The target was a DUF1667 domain-containing protein.

Target sequence: MPERDIICIGCPMGCSLNVTVENGEVRSVRGNLCNRGVRYAHDEVTAPKRMVTSLIRVGDQGPPLSVRTDKPIDKALIFPCLDAIRQARVNLPVRRGDVVIERVLGTDVNIIATRDLG

Starting minibinder sequence: SREEAREKVIEIMEEYIEKQAEEDPELAEKMEEVLEEIEEDDEYMDELVDWYEEGEVELIKAQLEYEALN

In silico complex, binder last:
């Protein structure tokens, strides 16, 4: 059976987990100290999600605008998301927290500015 | 610690740039410029540190290269 070693970030203990995967599903989890570790391993194997941060260039000479997702997005969508961010048009001025892209890639995730610009 | 992880993230990016400098010096120069911009952006660095703690070293390298190419 394929095994994966992951580090649980679901609690302060940071357990090193050994996860057995069969047919894309978690069969067993070892090394967890609490139920959070089991849930974390399952989510990580089946539907990993990550926060994404990037830079948008505004004009040829302006400083870059830092943007991020407002919640984790499917890991498989990270590079398509970066592509969408690169194609976005931004109207100055921008305030921290402004939505730059609403429902990126048709998801429920928004791209927001992380600083003021303009 | 978060500070130690931040140092590791920078080290990962610097080592990747150095490797690329042997194969594509122009790309390596752009990657260095991106690294400098990222280091000045605490929220960007925090996200890369989160990726590092999640075991996503290859994503860190890929995103550095992506930003430099685009």

All structures and binding effects described here were predicted rather than measured.

In trial 1, the E37Q+A62L variant lost to the starting design on predicted affinity. E37 in helix 2 had formed a salt bridge with target R57, and A62 in helix 4 had rested against target F79. The variant could not be placed reliably, so the missing charge and crowding by leucine were both only possible causes.

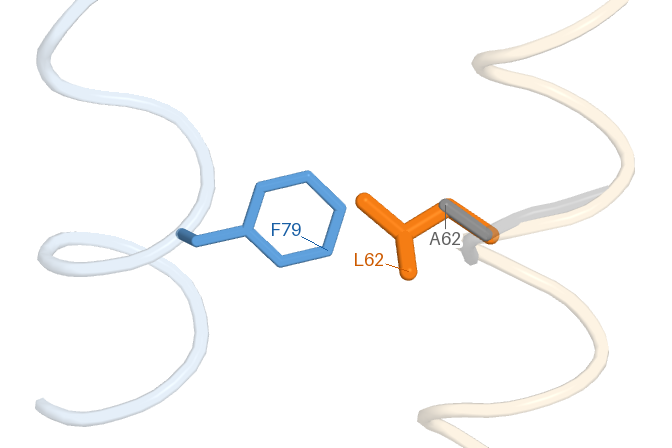
A62L near target F79, overlaid on the earlier pose, with the old side chain gray, the new one orange and the target residue blue. These views use one predicted model apiece and draw its polar contacts as dashes; the description keeps to bonds found in a majority of the models.

Trial 2 introduced D41P+N70Y, which left the starting design the better predicted binder. Both positions lay in loops, with D41 hydrogen-bonded to target S66 and N70 against target R86. No dependable binding mode emerged. Proline cannot supply aspartate's side-chain hydrogen bond, although the bulkier tyrosine may also have contributed.

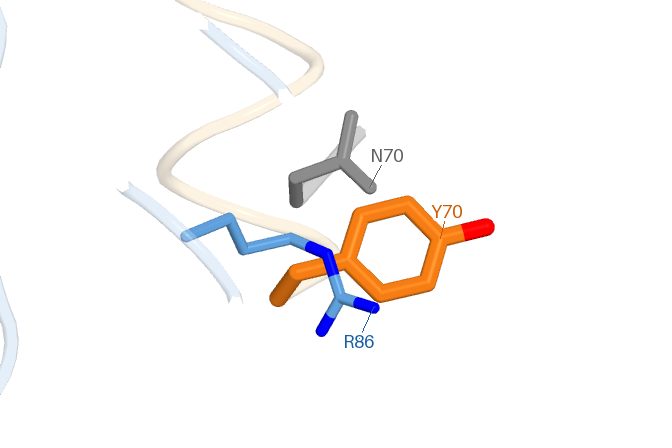
N70Y beside target R86.

Trial 3 flagged Y44Q+L59A as probably looser in the prediction than the starting design. Y44 in helix 3 had covered target strand residues T53, S54 and L55, while L59 in helix 4 had met target I78 and F79. The new arrangement was uncertain, but both swaps removed nonpolar surface that had plausibly supported the interface.

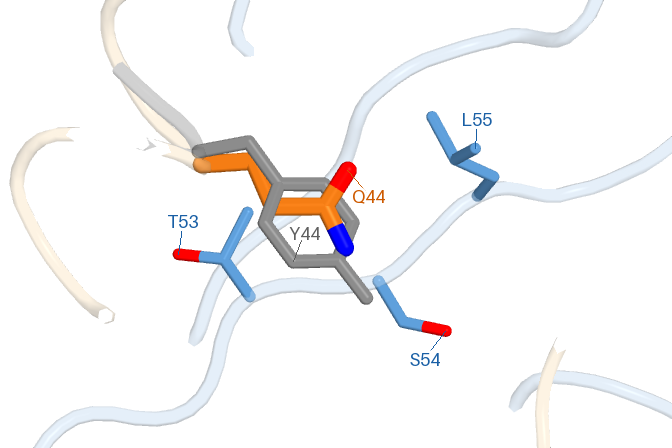
Y44Q overlaid on the earlier pose, with target T53, S54 and L55.

With E67K in trial 4, the modelled interaction was weakened. E67 in helix 4 had hydrogen-bonded to target S54 and paired with target R86. The lysine's contacts could not be established, but reversing the charge probably replaced attraction to the arginine with repulsion.

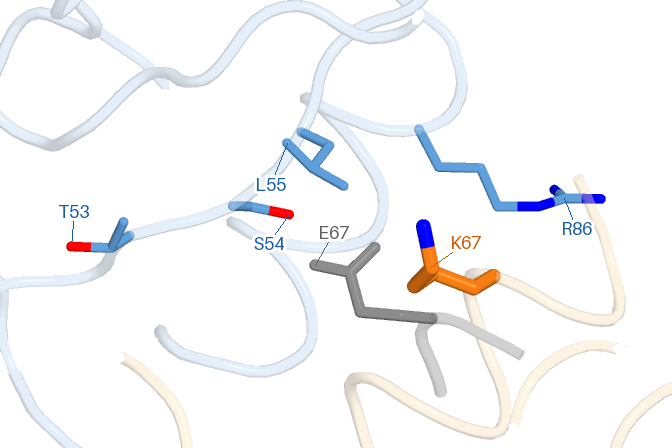
E67K with target T53, S54, L55 and R86.

For E54Y+E56R in trial 5, computed affinity declined. E54 in helix 3 had formed a salt bridge with target R50, and loop residue E56 had bridged to target R50 and K75. The variant had no trustworthy placement. Removing both acids and adding a positive charge likely suited this basic patch poorly.

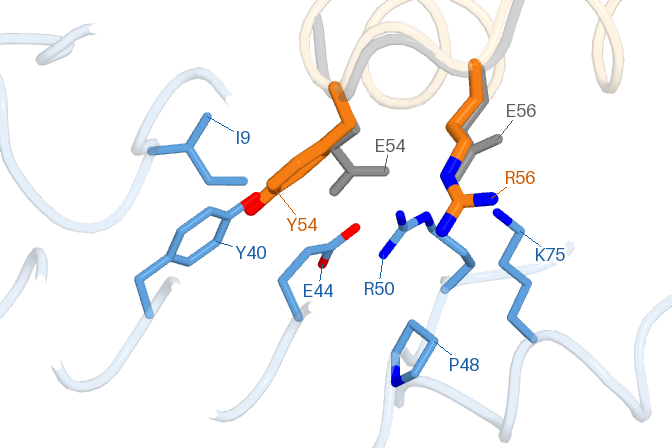
E54Y+E56R overlaid on the earlier pose, near target R50 and K75.

In trial 6, W51Y+E56D roughly tied with the starting design on predicted affinity and was not kept. Tyrosine in helix 3 preserved the tryptophan's hydrogen bond to the backbone of target M51 but lost its contact with target I78. D56 retained the salt bridges to target R50 and K75 without packing against R50, and binder E37 gained contact with target P64. Conserving an aromatic hydrogen-bond donor and an acid apparently sufficed.

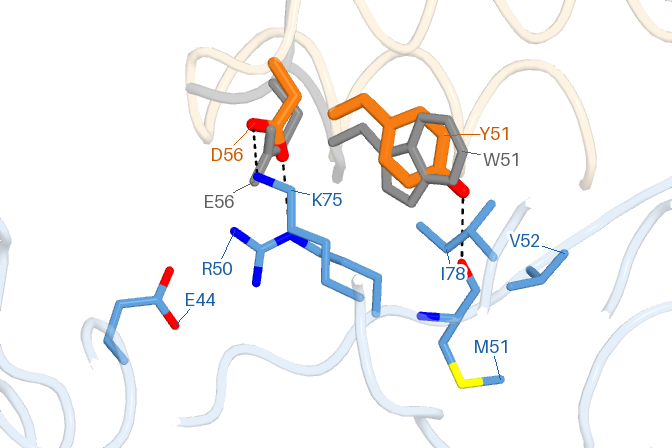
W51Y+E56D with target R50, M51, K75 and I78.

After Y66M+N70L in trial 7, the starting design remained the better predicted binder. Y66 in helix 4 had lain against target F79 and L82, hydrogen-bonding to the backbone of target L82 and D83 and to the D83 side chain. The variant's geometry was unresolved. Methionine lacks both ring and hydroxyl, but its effect could not be separated from that of placing leucine near target R86.

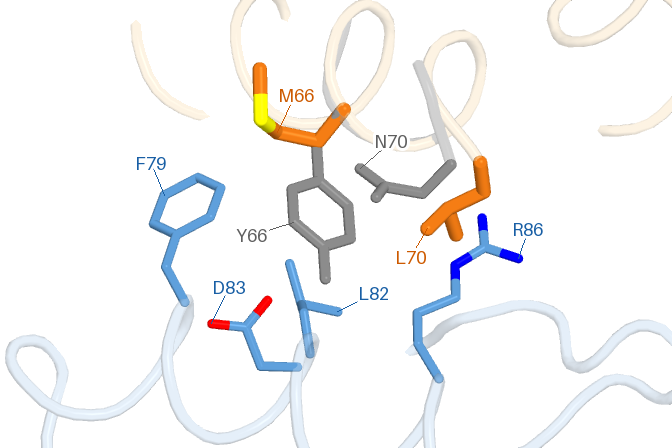
Y66M+N70L overlaid on the earlier pose, with target F79, L82, D83 and R86.

Trial 8 marked L59K as likely to bind more loosely in the model. No reliable complex was obtained. Leucine had touched target I78 and F79, and a charged side chain was presumably a poor match for that hydrophobic surface, particularly with target K75 nearby.

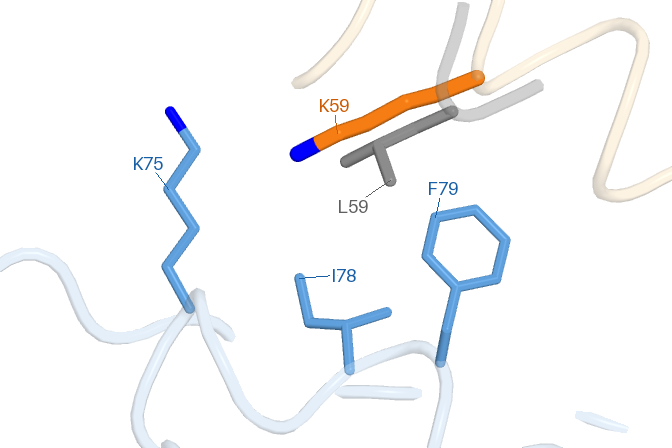
L59K with target K75, I78 and F79.

In the E67N+N70H variant of trial 9, the predicted interaction was weakened. Its contacts were uncertain, but the shorter, neutral asparagine could not reproduce the salt bridge from E67 to target R86. This agreed with trial 4 in suggesting a need for an acid, though histidine at binder position 70 might also have disturbed the same arginine.

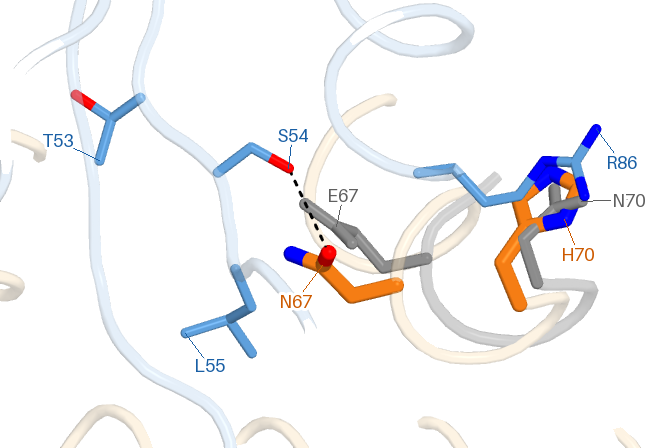
E67N+N70H with target T53, S54, L55 and R86.

For L59F in trial 10, expected affinity declined, and the binder found no well-defined position. Phenylalanine kept the hydrophobic character that leucine had presented to target I78 and F79, so size and shape appeared to matter here as well.

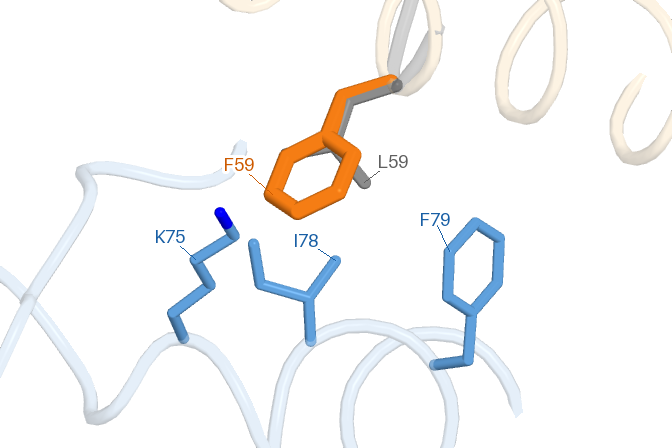
L59F overlaid on the earlier pose, with target K75, I78 and F79.

In trial 11, L59K+Q63V lost to the starting design on computed affinity. Q63 in helix 4 had hydrogen-bonded to the backbone of target T53 and touched target L82. Valine's side chain cannot form that bond. However, the new contacts were unknown and L59K had already been unfavorable alone, leaving the cost of Q63V open.

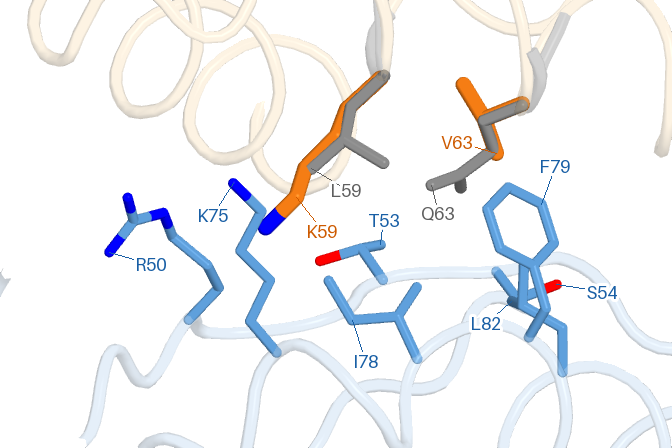
L59K+Q63V overlaid on the earlier pose, with target T53, I78, F79 and L82.

Trial 12 applied W51D+E54W, and the starting design was again the better predicted binder. Although the variant could not be positioned with confidence, it lacked both the ring that had engaged target M51 and I78 and the acid that had paired with target R50. Either loss could have accounted for the result.

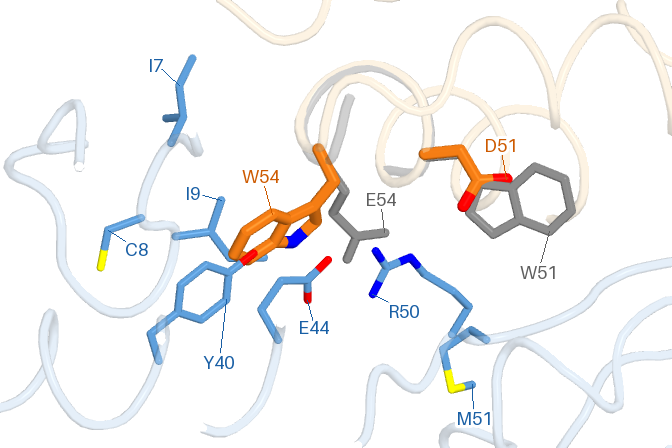
W51D+E54W overlaid on the earlier pose, near target I9, R50 and M51.

Trial 13 flagged E54W+A62I as probably looser in the prediction. No settled binding mode was found. Tryptophan removed the charge facing target R50, and branched isoleucine may have crowded target F79. As in trial 1, enlargement of binder A62 was not tested alone.

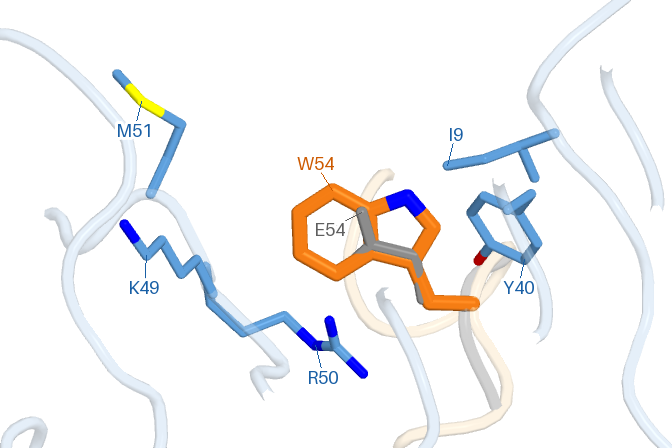
E54W overlaid on the earlier pose, near target I9, Y40 and R50.

With E43D in trial 14, the modelled interaction was strengthened, and this variant became the best design so far. The shorter acid in helix 3 still touched target T114 but gave up the salt bridge to target R96. Binder Y66 also lost its hydrogen bond to the backbone of target L82. These contacts did not explain the gain.

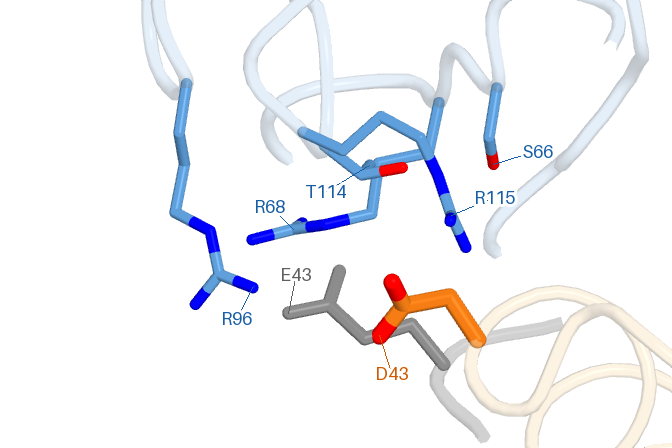
E43D with target R68, R96 and T114.

For E54D+E56D, added to the E43D design in trial 15, predicted affinity declined. Both aspartates kept their salt bridges, but D54 no longer packed against target R50, nor D56 against target K75. Binder Y66 also lost packing with target D83. The shorter side chains thus seemed to preserve charge pairing at the expense of close fit.

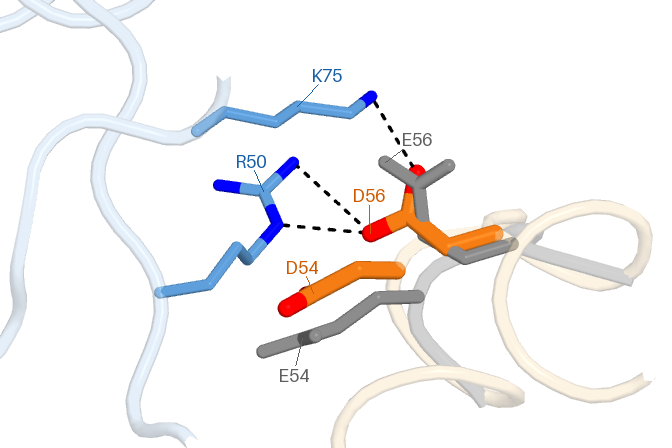
E54D+E56D with target R50 and K75.

In trial 16, D43E+E56D lost to the best design so far on predicted affinity. The restored E43 touched target T114 and bridged to target R68 and R96, and binder L59 gained contact with target K75. D56 kept its salt bridges but stopped packing against target K75 and sat near the like charge of target E44. Undoing the favorable swap of trial 14 probably contributed, perhaps along with this repulsion.

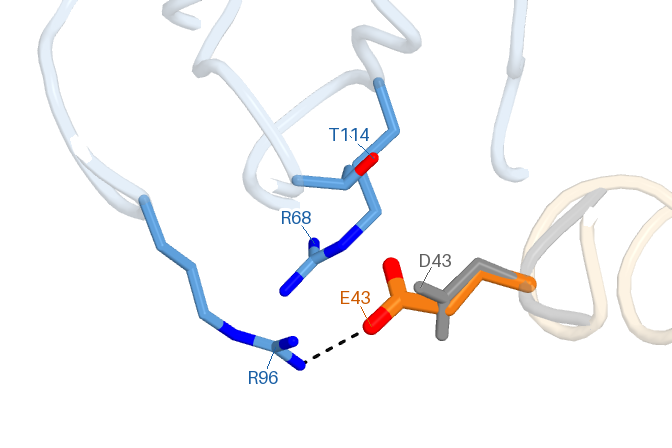
D43E with target R68, R96 and T114, the old binder overlaid on the new pose.

With E47N+E56D in trial 17, the best design so far was outperformed as a predicted binder, and both swaps were carried forward. N47 in helix 3 kept the glutamate's contacts with target M51 and T53 and added a hydrogen bond to the M51 backbone. D56 retained its salt bridges but lost packing against target K75, as did binder Y66 against target D83. An amide can donate a hydrogen bond where a carboxylate cannot. Since no earlier variant containing E56D had improved, E47N was the likelier cause, although it was never isolated.

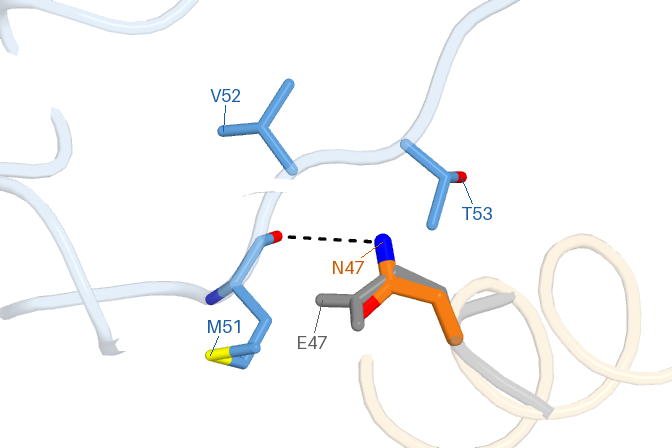
E47N with target M51, V52 and T53, the old binder overlaid on the new pose.

Trial 18 flagged A5L+Y44M as probably tighter in the prediction than the best design so far, and both swaps were kept. Position 5 in helix 1 had no persistent target contact before or after. M44 covered target T53, S54 and L55 as tyrosine had, while binder N47 gained a hydrogen bond to target T53 and binder Y66 regained packing with target D83. Flexible methionine may have let helix 3 settle against the strand, but an indirect effect of L5 on the binder's fold could not be excluded.

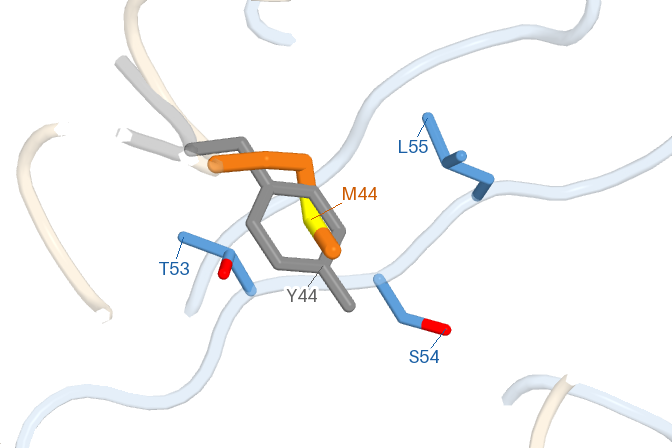
Y44M with target T53, S54 and L55.

The best design overall carried A5L+E43D+Y44M+E47N+E56D. It was predicted to bind far better than the starting design, with a confidently modelled interface.

Final sequence: SREELREKVIEIMEEYIEKQAEEDPELAEKMEEVLEEIEEDDDMMDNLVDWYEEGDVELIKAQLEYEALN

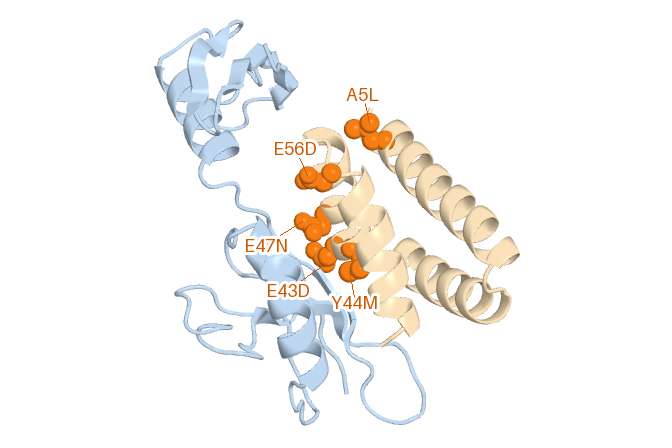
The final complex, with the target pale blue, the binder pale orange and side chains that differ from the start as orange spheres.

Overall, the predictions favored a binder that engaged this target mainly through helices 3 and 4. Along target M51 to L55, they favored nonpolar bulk at binder position 44, with methionine in the best design, and side chains able to hydrogen-bond to the backbone at positions 47, 51 and 63. Asparagine, tryptophan and glutamine filled those roles, and tyrosine was tolerated at 51 alongside E56D. Against the target helix bearing I78, F79 and L82, leucine was preferred at binder position 59, accompanied by a small residue at 62 and tyrosine at 66.

The predictions also favored acids facing the target's basic residues: binder E54 and either acid at 56 for the R50 and K75 patch, E67 for R86, and E37 for R57. Binder D41 and N70 were retained against target S66 and R86, respectively. At binder position 43, aspartate was preferred to glutamate despite the lost salt bridge. The clearest things to avoid were lysine at 59 or 67 and phenylalanine at 59, each tested alone. Enlarging A62, replacing E54 and removing the ring at 51 or 66 were also disfavored, though only in combination with other swaps.